# Substitutions in a minibinder designed against a Lentisphaerota LptE family protein

## The starting design

The starting design was a 63-residue minibinder, modelled with two of its helices lying against the strands and neighbouring loops of an LptE family protein from Lentisphaerota. All structures were computed, and the effect of each substitution was judged from a prediction model's score for the interface, not measured.

Target sequence: MKKLLPALFTVLLLNSCAYHFSNTSLPAEARYLAVEEITNLTSEAELSGLVRNALQERIANEPGLSLAQGSKNHDASLFVRLKGINNSSVARARLRDERDRDKDADAYQTVLYRITLTANYQLYSSADPEQPCLTGDLSATADLPKMHDREVALRSALRQAAIDLAGKIVSAITETR

Starting binder sequence: QDEDDLLDEEELEDLMDLPIDEETFDALFEAFRRIRKRRGGTSRAQDYADFQRQFNRRRRARQ

Modelled complex:
């Protein structure tokens, strides 16, 4: 432990001192984006695949962009890190017909949940692979009604949040050109 | 090979087993990059891609 503490302290200090950051736009001629591996720090393991698929679909459908295949033909590399996910109640309802005949607390139930996915993205131009040309933090959401099969409802909401995230990332890339 | 070499590849991999927040992830990447520079250096983008691949492989092995 004592050896690890000095090493961890040194690593943290270097991160603070050596951290360089550039927010320049992607060159106008850049067209082919490689979607690199997704790093998933959340508890939902399937999010990596959902986000990758959503990004690939969104890029393939964006005018002026195309998915790169192979390393030699890409103009930029997109890295996405999934930081966290939470679920919250956003709407409740009261059962109308059974109200005062039993305990009223049981009449209030969540009828709508919201999933919030937070992520970081970095875009490196092949022209300058030593600094990201664009980086940022984003959140994406999906709402879902309460359902009997919570597993189905959660997966649907995760897929929708992944689509929302992909749209926001690609919009950020295209808006800064 | 002095103080800035406090972490080798095995020690870095062991640190990947800890619960990792965003700040720690960034710090581990910078340590990984210093190790790579001893081998003649690669671009930051390539180092990031390689680090993510190693990190993800190790996390998949735990699940």

On binder helix 2, Glu22 formed salt bridges with target Arg81 and Lys83, Asp26 with target Arg81, and Arg33 with target Glu130. Binder Phe25 rested against target Thr39 and Arg81.

Binder Ser43, Arg44 and Ala45, at the entry to helix 3, met the target around Tyr124 and Pro129. Further along, binder Tyr48 and Ala49 covered target Phe79, while binder Gln52, Phe55 and Asn56 followed the target loop from Glu37 to Leu41.

Every substitution was made in the binder, and each variant was compared with the parent sequence, meaning the best design up to that point.

## Ala49Glu

Ala49Glu was predicted to destabilize the complex. The helix 3 alanine had touched target Phe79. Glutamate kept this contact but brought a negative charge close to target Glu36, and binder Tyr48 lost its hydrogen bond to target Gln122. Repulsion between the carboxylates was a plausible cause, and alanine was retained.

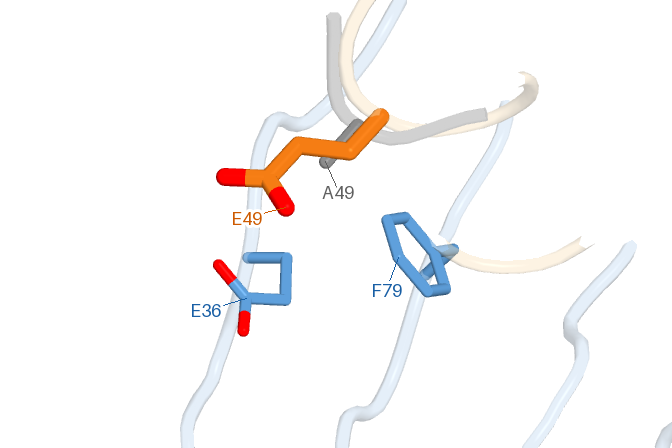
Ala49Glu beside target Glu36 and Phe79, with the old side chain gray, the new one orange and target residues blue. Here and below, any dashes link polar atoms that lie close in one sampled model; the text follows the consensus of the predictions, so the two can differ.

## Asn56Tyr

With Asn56Tyr, predicted binding was essentially unchanged. The helix 3 asparagine had hydrogen-bonded to target Glu37 and the backbone of target Ile38, whereas tyrosine simply lay against Glu37. Binder Gln52 gained a bond to the Glu37 backbone, while binder Glu22 lost its salt bridge to target Lys83. Gains and losses may have cancelled, and the parent sequence was kept.

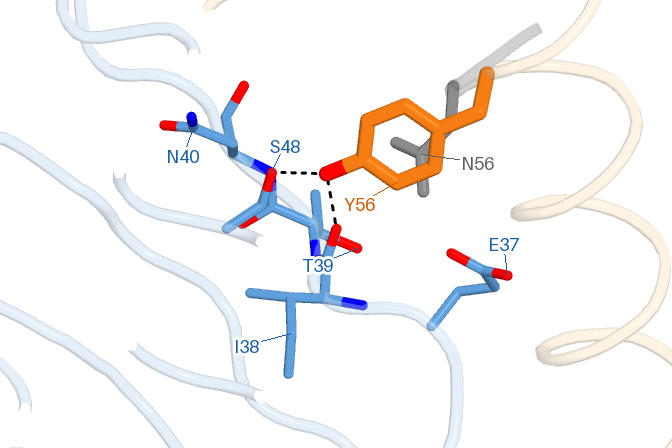
Asn56Tyr with target Glu37, Ile38, Thr39 and Asn40.

## Phe25Tyr, Asp26Glu and Ala45Val

The variant combining Phe25Tyr, Asp26Glu and Ala45Val was predicted to bind far worse, and could not be placed reliably on the target. It added a hydroxyl to the ring facing target Thr39 and Arg81, lengthened an acidic partner of Arg81, and put a branched side chain against target Tyr124 and Pro129. Any of these could have disturbed the fit.

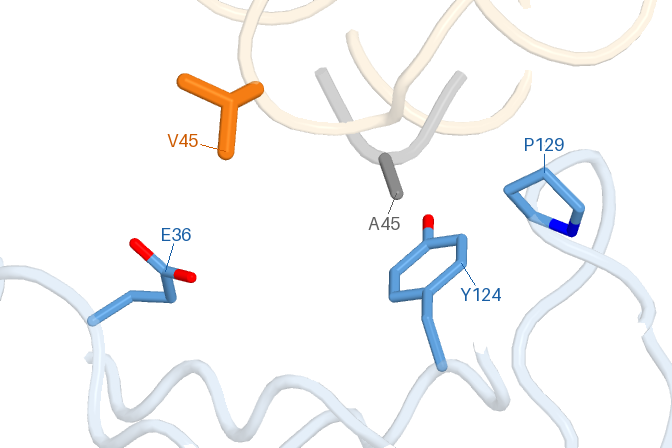
Ala45Val laid onto the earlier design's pose, with target Glu36, Tyr124 and Pro129.

## Leu15Val, Gln52Leu and Arg53Asn

Together, Leu15Val, Gln52Leu and Arg53Asn reduced predicted binding and left the binder's position uncertain. Leu15, in helix 1, had made no consistent target contact, and Arg53 had only grazed target Glu37. Gln52 had hydrogen-bonded to target Thr39, which a leucine side chain cannot do. That loss was a reasonable suspect, although it was not isolated.

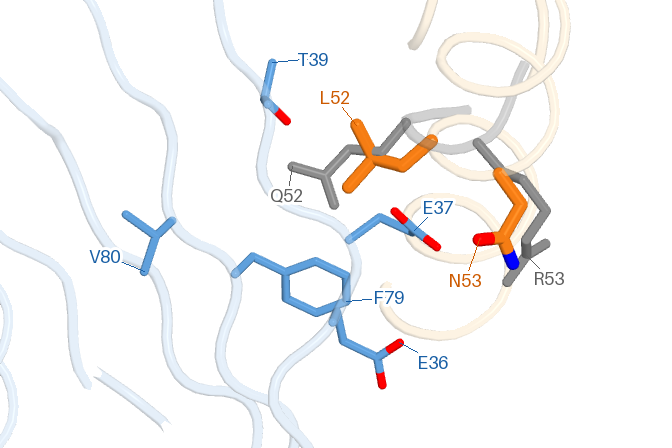
Gln52Leu and Arg53Asn near target Glu36, Glu37, Thr39 and Phe79.

## Phe25Gln, Ser43Trp and Asn56Tyr

The combination of Phe25Gln, Ser43Trp and Asn56Tyr was far inferior by the score, with no dependable binding geometry. Asn56Tyr had been tolerated alone, so suspicion fell on the other two. One replaced the aromatic contact with target Thr39 and Arg81 by a polar amide; the other put a bulky indole where a small loop residue had met target Pro129.

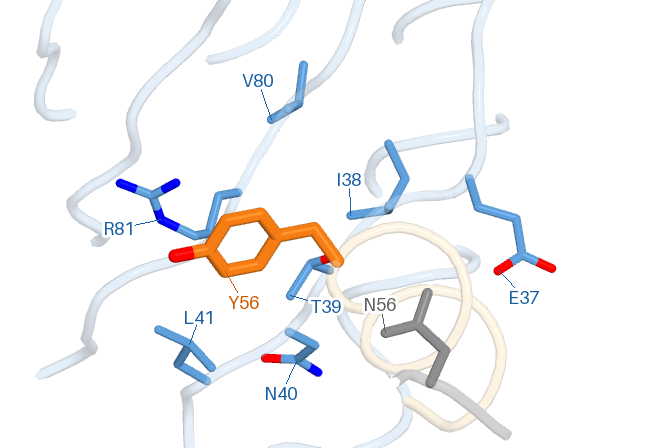
Asn56Tyr laid onto the earlier design's pose, with the target loop from Glu37 to Leu41.

## Phe25Leu, Ser43Val and Arg59Glu

Phe25Leu, Ser43Val and Arg59Glu were jointly predicted to destabilize the complex severely. Leucine preserved the hydrophobicity of Phe25 but not its flat ring, and valine added branching where serine had touched target Pro129. Arg59Glu reversed a helix 3 charge at the fringe of target Asn40 and Leu41. The model settled on no clear arrangement, so the contributions could not be separated.

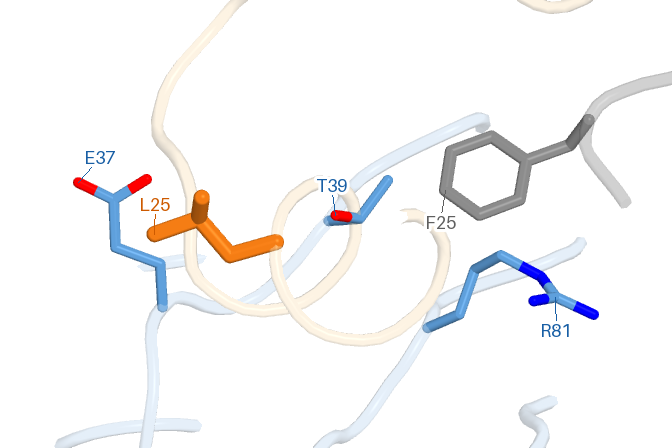
Phe25Leu laid onto the earlier design's pose, with target Glu37, Thr39 and Arg81.

## Asp26Glu, Arg44Phe and Ala49Pro

Predicted binding fell sharply with Asp26Glu, Arg44Phe and Ala49Pro, and the docking became unreliable. Arg44 had hydrogen-bonded to target Tyr124 and lain against target Glu130, a polar setting that probably suited phenylalanine less well. Proline, which lacks a backbone NH, could have distorted helix 3 over target Phe79. The longer acid at position 26 might also have altered the salt bridge to target Arg81.

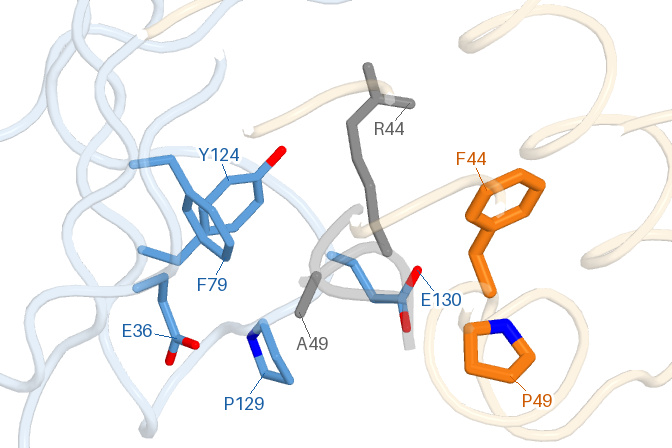
Arg44Phe and Ala49Pro laid onto the earlier design's pose, with target Phe79, Tyr124, Pro129 and Glu130.

## Glu23His, Gln52Met and Asn56His

A variant carrying Glu23His, Gln52Met and Asn56His was predicted to bind much worse. Glu23, in helix 2, had no persistent target partner, but the two replaced amides had supplied hydrogen bonds to target Glu37, Ile38 and Thr39. Changing both may have left that loop poorly matched, though no trustworthy model of the complex was available to check this.

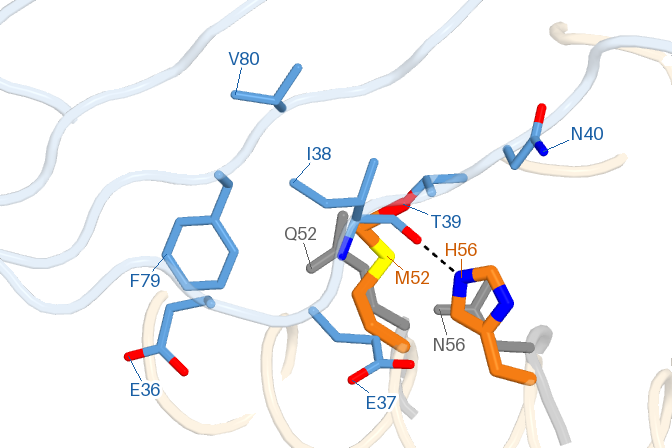
Gln52Met and Asn56His near target Glu37, Ile38, Thr39 and Phe79.

## Arg59Lys

Arg59Lys scored about level with the parent sequence. Arginine had only brushed target Asn40 and Leu41, whereas lysine kept the positive charge and donated a hydrogen bond to the Asn40 backbone. An exposed bond at the interface edge competes with water and may have been worth little. The substitution was not carried forward.

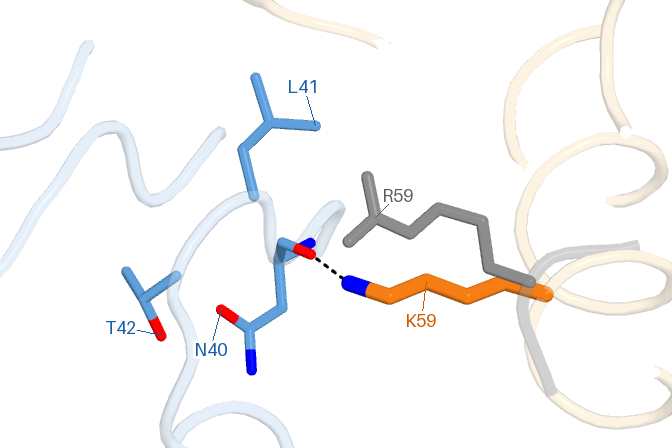
Arg59Lys beside target Asn40, Leu41 and Thr42.

## Asp17Gly

Asp17Gly was predicted to stabilize the complex, and this variant became the parent sequence. Neither residue made a lasting target contact from this position in the loop before helix 2. Elsewhere, binder Glu22 settled against target Arg81, and binder Arg59 gained a hydrogen bond to the backbone of target Asn40. Glycine's backbone freedom may have let the helices seat better, but the contacts did not establish a cause.

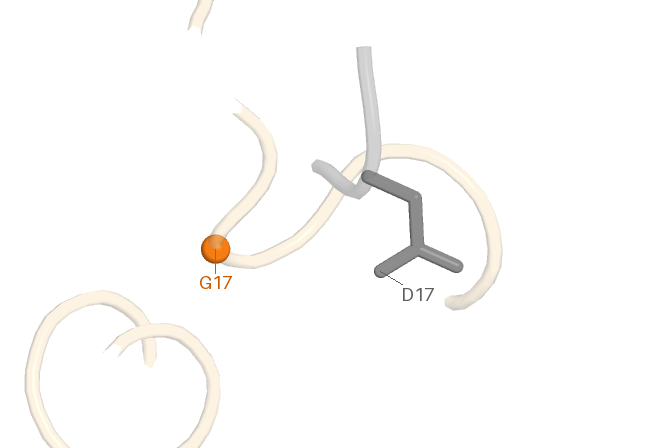
Asp17Gly with the old binder laid onto the new pose; no target residue is close enough to be drawn.

## Ala45Val

On its own, Ala45Val greatly reduced predicted binding, and the binder no longer had a well-defined placement. Alanine had fitted against target Tyr124 and Pro129 while forming a backbone-to-backbone hydrogen bond with Pro129. So close an approach probably left no room for two more methyl groups. This substitution may therefore have been enough to account for the earlier triple variant that contained it.

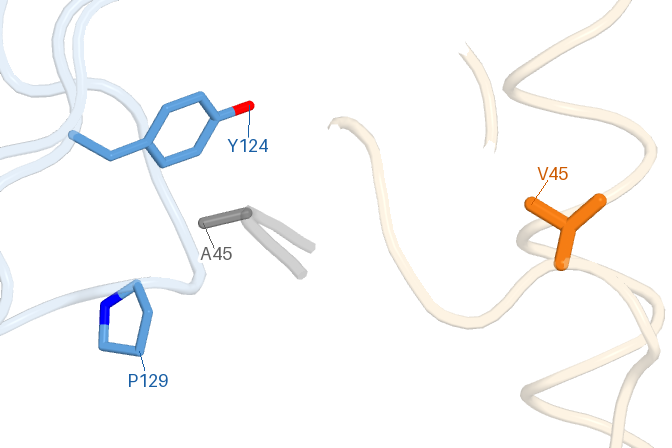
Ala45Val laid onto the earlier design's pose, with target Tyr124 and Pro129.

## Glu22Arg, Ala49Thr and Arg59Glu

Glu22Arg, Ala49Thr and Arg59Glu gave a variant that was greatly inferior by the score and had no convincing bound position. Arginine at position 22 would face target Arg81 and Lys83, exchanging two salt bridges for likely repulsion. Threonine added bulk beside target Phe79, and glutamate could not donate Arg59's hydrogen bond to the backbone of target Asn40. No single substitution could be held responsible.

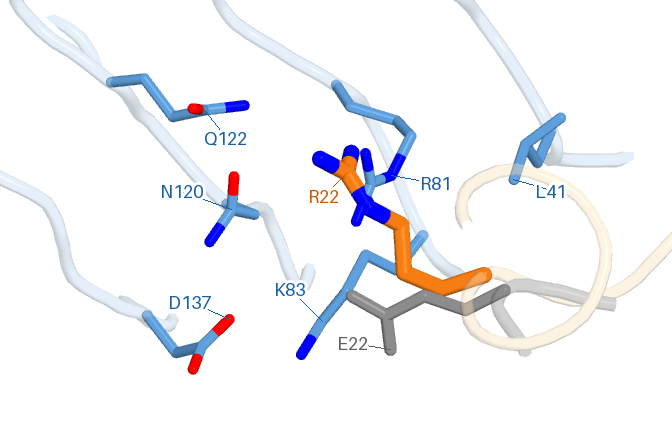
Glu22Arg laid onto the earlier design's pose, with target Arg81, Lys83 and Asp137.

## Gln52Phe

The Gln52Phe variant was predicted to bind worse. Glutamine had touched target Glu37 and hydrogen-bonded to target Thr39. The phenyl ring lay against target Thr39 and Phe79, but this apparently did not compensate for the lost bond. A preference for a polar side chain here also fitted the earlier variants containing leucine or methionine, and glutamine was retained.

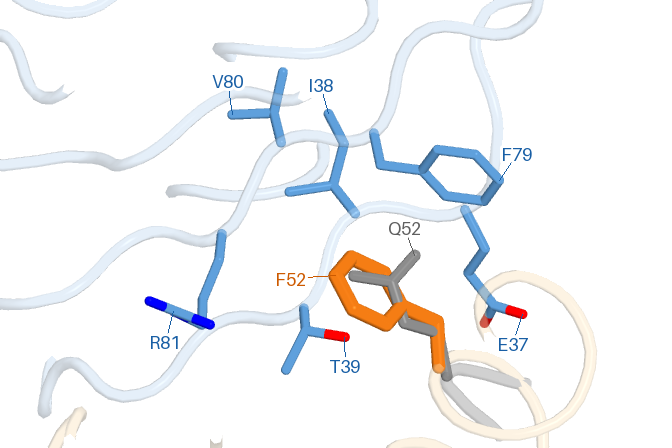
Gln52Phe among target Glu37, Thr39, Phe79 and Arg81.

## Glu22Asp

Glu22Asp improved predicted binding and joined Asp17Gly in the parent sequence. Glutamate had bridged target Arg81 and Lys83 while lying near the like-charged target Asp137. The shorter aspartate kept both salt bridges and, in this model, stood clear of Asp137, which may have eased repulsion. Binder Asn56 also gained contact with target Glu37, and binder Arg60 formed a salt bridge to it.

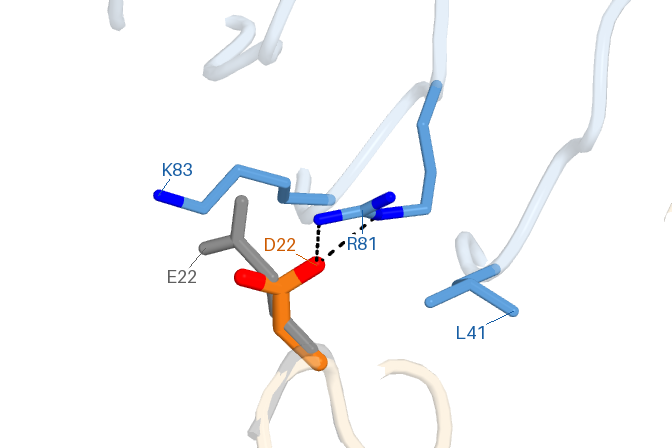
Glu22Asp with the old binder laid onto the new pose, beside target Leu41, Arg81 and Lys83.

## Phe25Leu, Arg33Pro and Phe55Trp

Introducing Phe25Leu, Arg33Pro and Phe55Trp was predicted to destabilize the complex strongly, and no reliable docking emerged. Both phenylalanines had rested on target Thr39 and Leu41, so shrinking one and enlarging the other may have spoiled a shared surface. Proline removed Arg33's capacity for a salt bridge with target Glu130 and could also have bent helix 2.

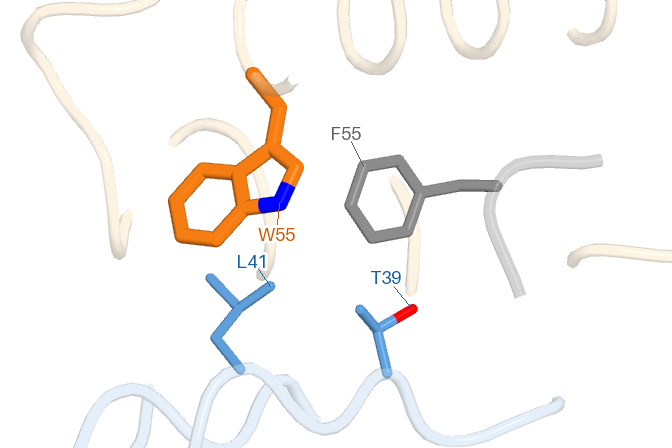
Phe55Trp laid onto the earlier design's pose, with target Thr39 and Leu41.

## Asp14Glu, Thr42Ser and Tyr48Arg

With Asp14Glu, Thr42Ser and Tyr48Arg, predicted binding was much reduced and the binder's orientation was unresolved. The first two were conservative changes, in helix 1 and the loop before helix 3, at positions without regular target contacts. Tyr48 had covered target Phe79 and hydrogen-bonded to target Arg81 and Gln122. Arginine changed that chemistry considerably, but its effect was not isolated.

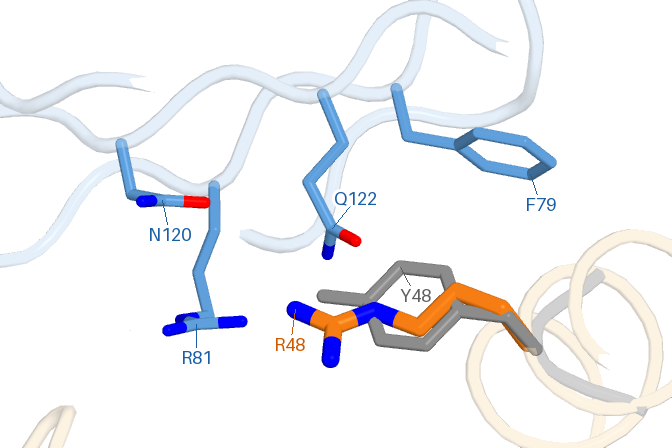
Tyr48Arg laid onto the earlier design's pose, with target Phe79, Arg81 and Gln122.

## Ile20Val, Arg39Gln and Tyr48Arg

The variant with Ile20Val, Arg39Gln and Tyr48Arg was superior by the score, and all three substitutions were carried forward. Binder loop position 20 remained in marginal contact with target Leu41, and binder position 39, in helix 2, stayed out of the interface. Arg48 still lay on target Phe79, but lacked tyrosine's hydrogen bonds and sat near the like-charged target Arg81.

Binder Gln52 gained contact with target Phe79 and a bond to the backbone of target Glu37, and binder Arg59 settled against target Leu41. Meanwhile, binder Asp26 lost its salt bridge to target Arg81, and binder Phe25 lost contact with Leu41. These mixed changes did not clearly explain the gain. Because Tyr48Arg also appeared in the preceding variant, its effect evidently could not be judged apart from the accompanying substitutions.

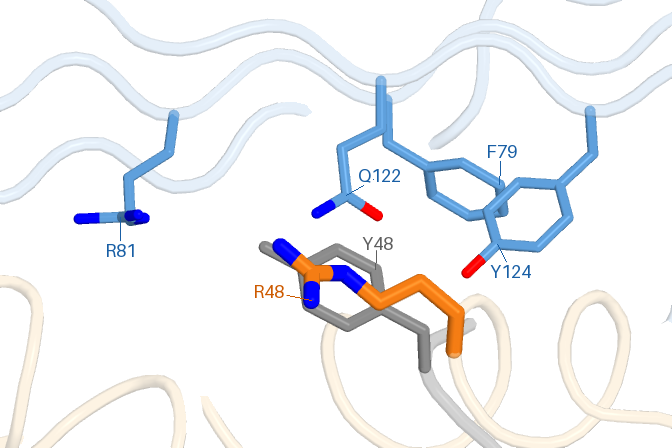
Tyr48Arg with target Phe79, Arg81, Gln122 and Tyr124.

## The final design

The best design carried Asp17Gly, Ile20Val, Glu22Asp, Arg39Gln and Tyr48Arg. It was predicted to bind far better than the starting design, and its interface was modelled with confidence.

Final binder sequence: QDEDDLLDEEELEDLMGLPVDDETFDALFEAFRRIRKRQGGTSRAQDRADFQRQFNRRRRARQ

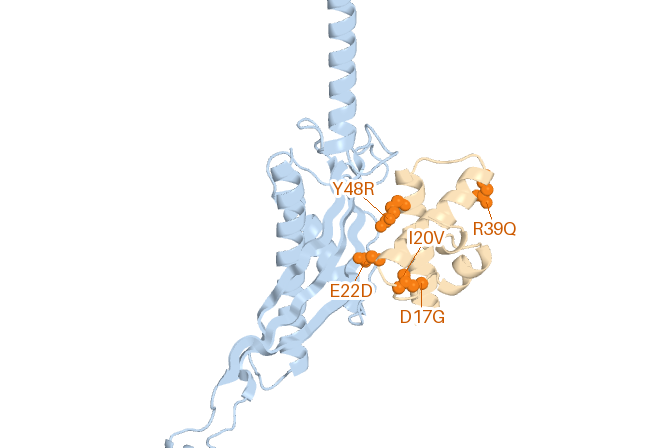
The final complex, with the target pale blue, the binder pale orange and side chains that differ from the start as orange spheres.

## What the predictions favored

The predictions favored an acid at binder position 22, facing target Arg81 and Lys83. Aspartate outperformed glutamate, although it too lay near target Asp137 in the final model, so relief of repulsion remained a tentative explanation. Small residues were preferred at close approaches: binder Ala45 against target Tyr124 and Pro129, and binder Ala49 against target Phe79. Along the target loop, binder Gln52 appeared to need its hydrogen-bonding amide, whereas position 56 accepted asparagine or tyrosine, and position 59 arginine or lysine.

Binder Phe25 and Phe55 supplied aromatic cover around target Thr39, and binder Arg33, Ser43 and Arg44 held the region around target Pro129 and Glu130. Every variant altering these five fared far worse, though always with other substitutions present. Binder position 48 covered target Phe79 as either tyrosine or arginine, and glycine was favored at position 17, outside the interface.

The clearest features to avoid were branching at binder position 45, an acid at 49 beside target Glu36, and a nonpolar ring at 52. On weaker evidence from combined substitutions, the predictions also disfavored a positive charge at 22 and prolines within the contacting helices.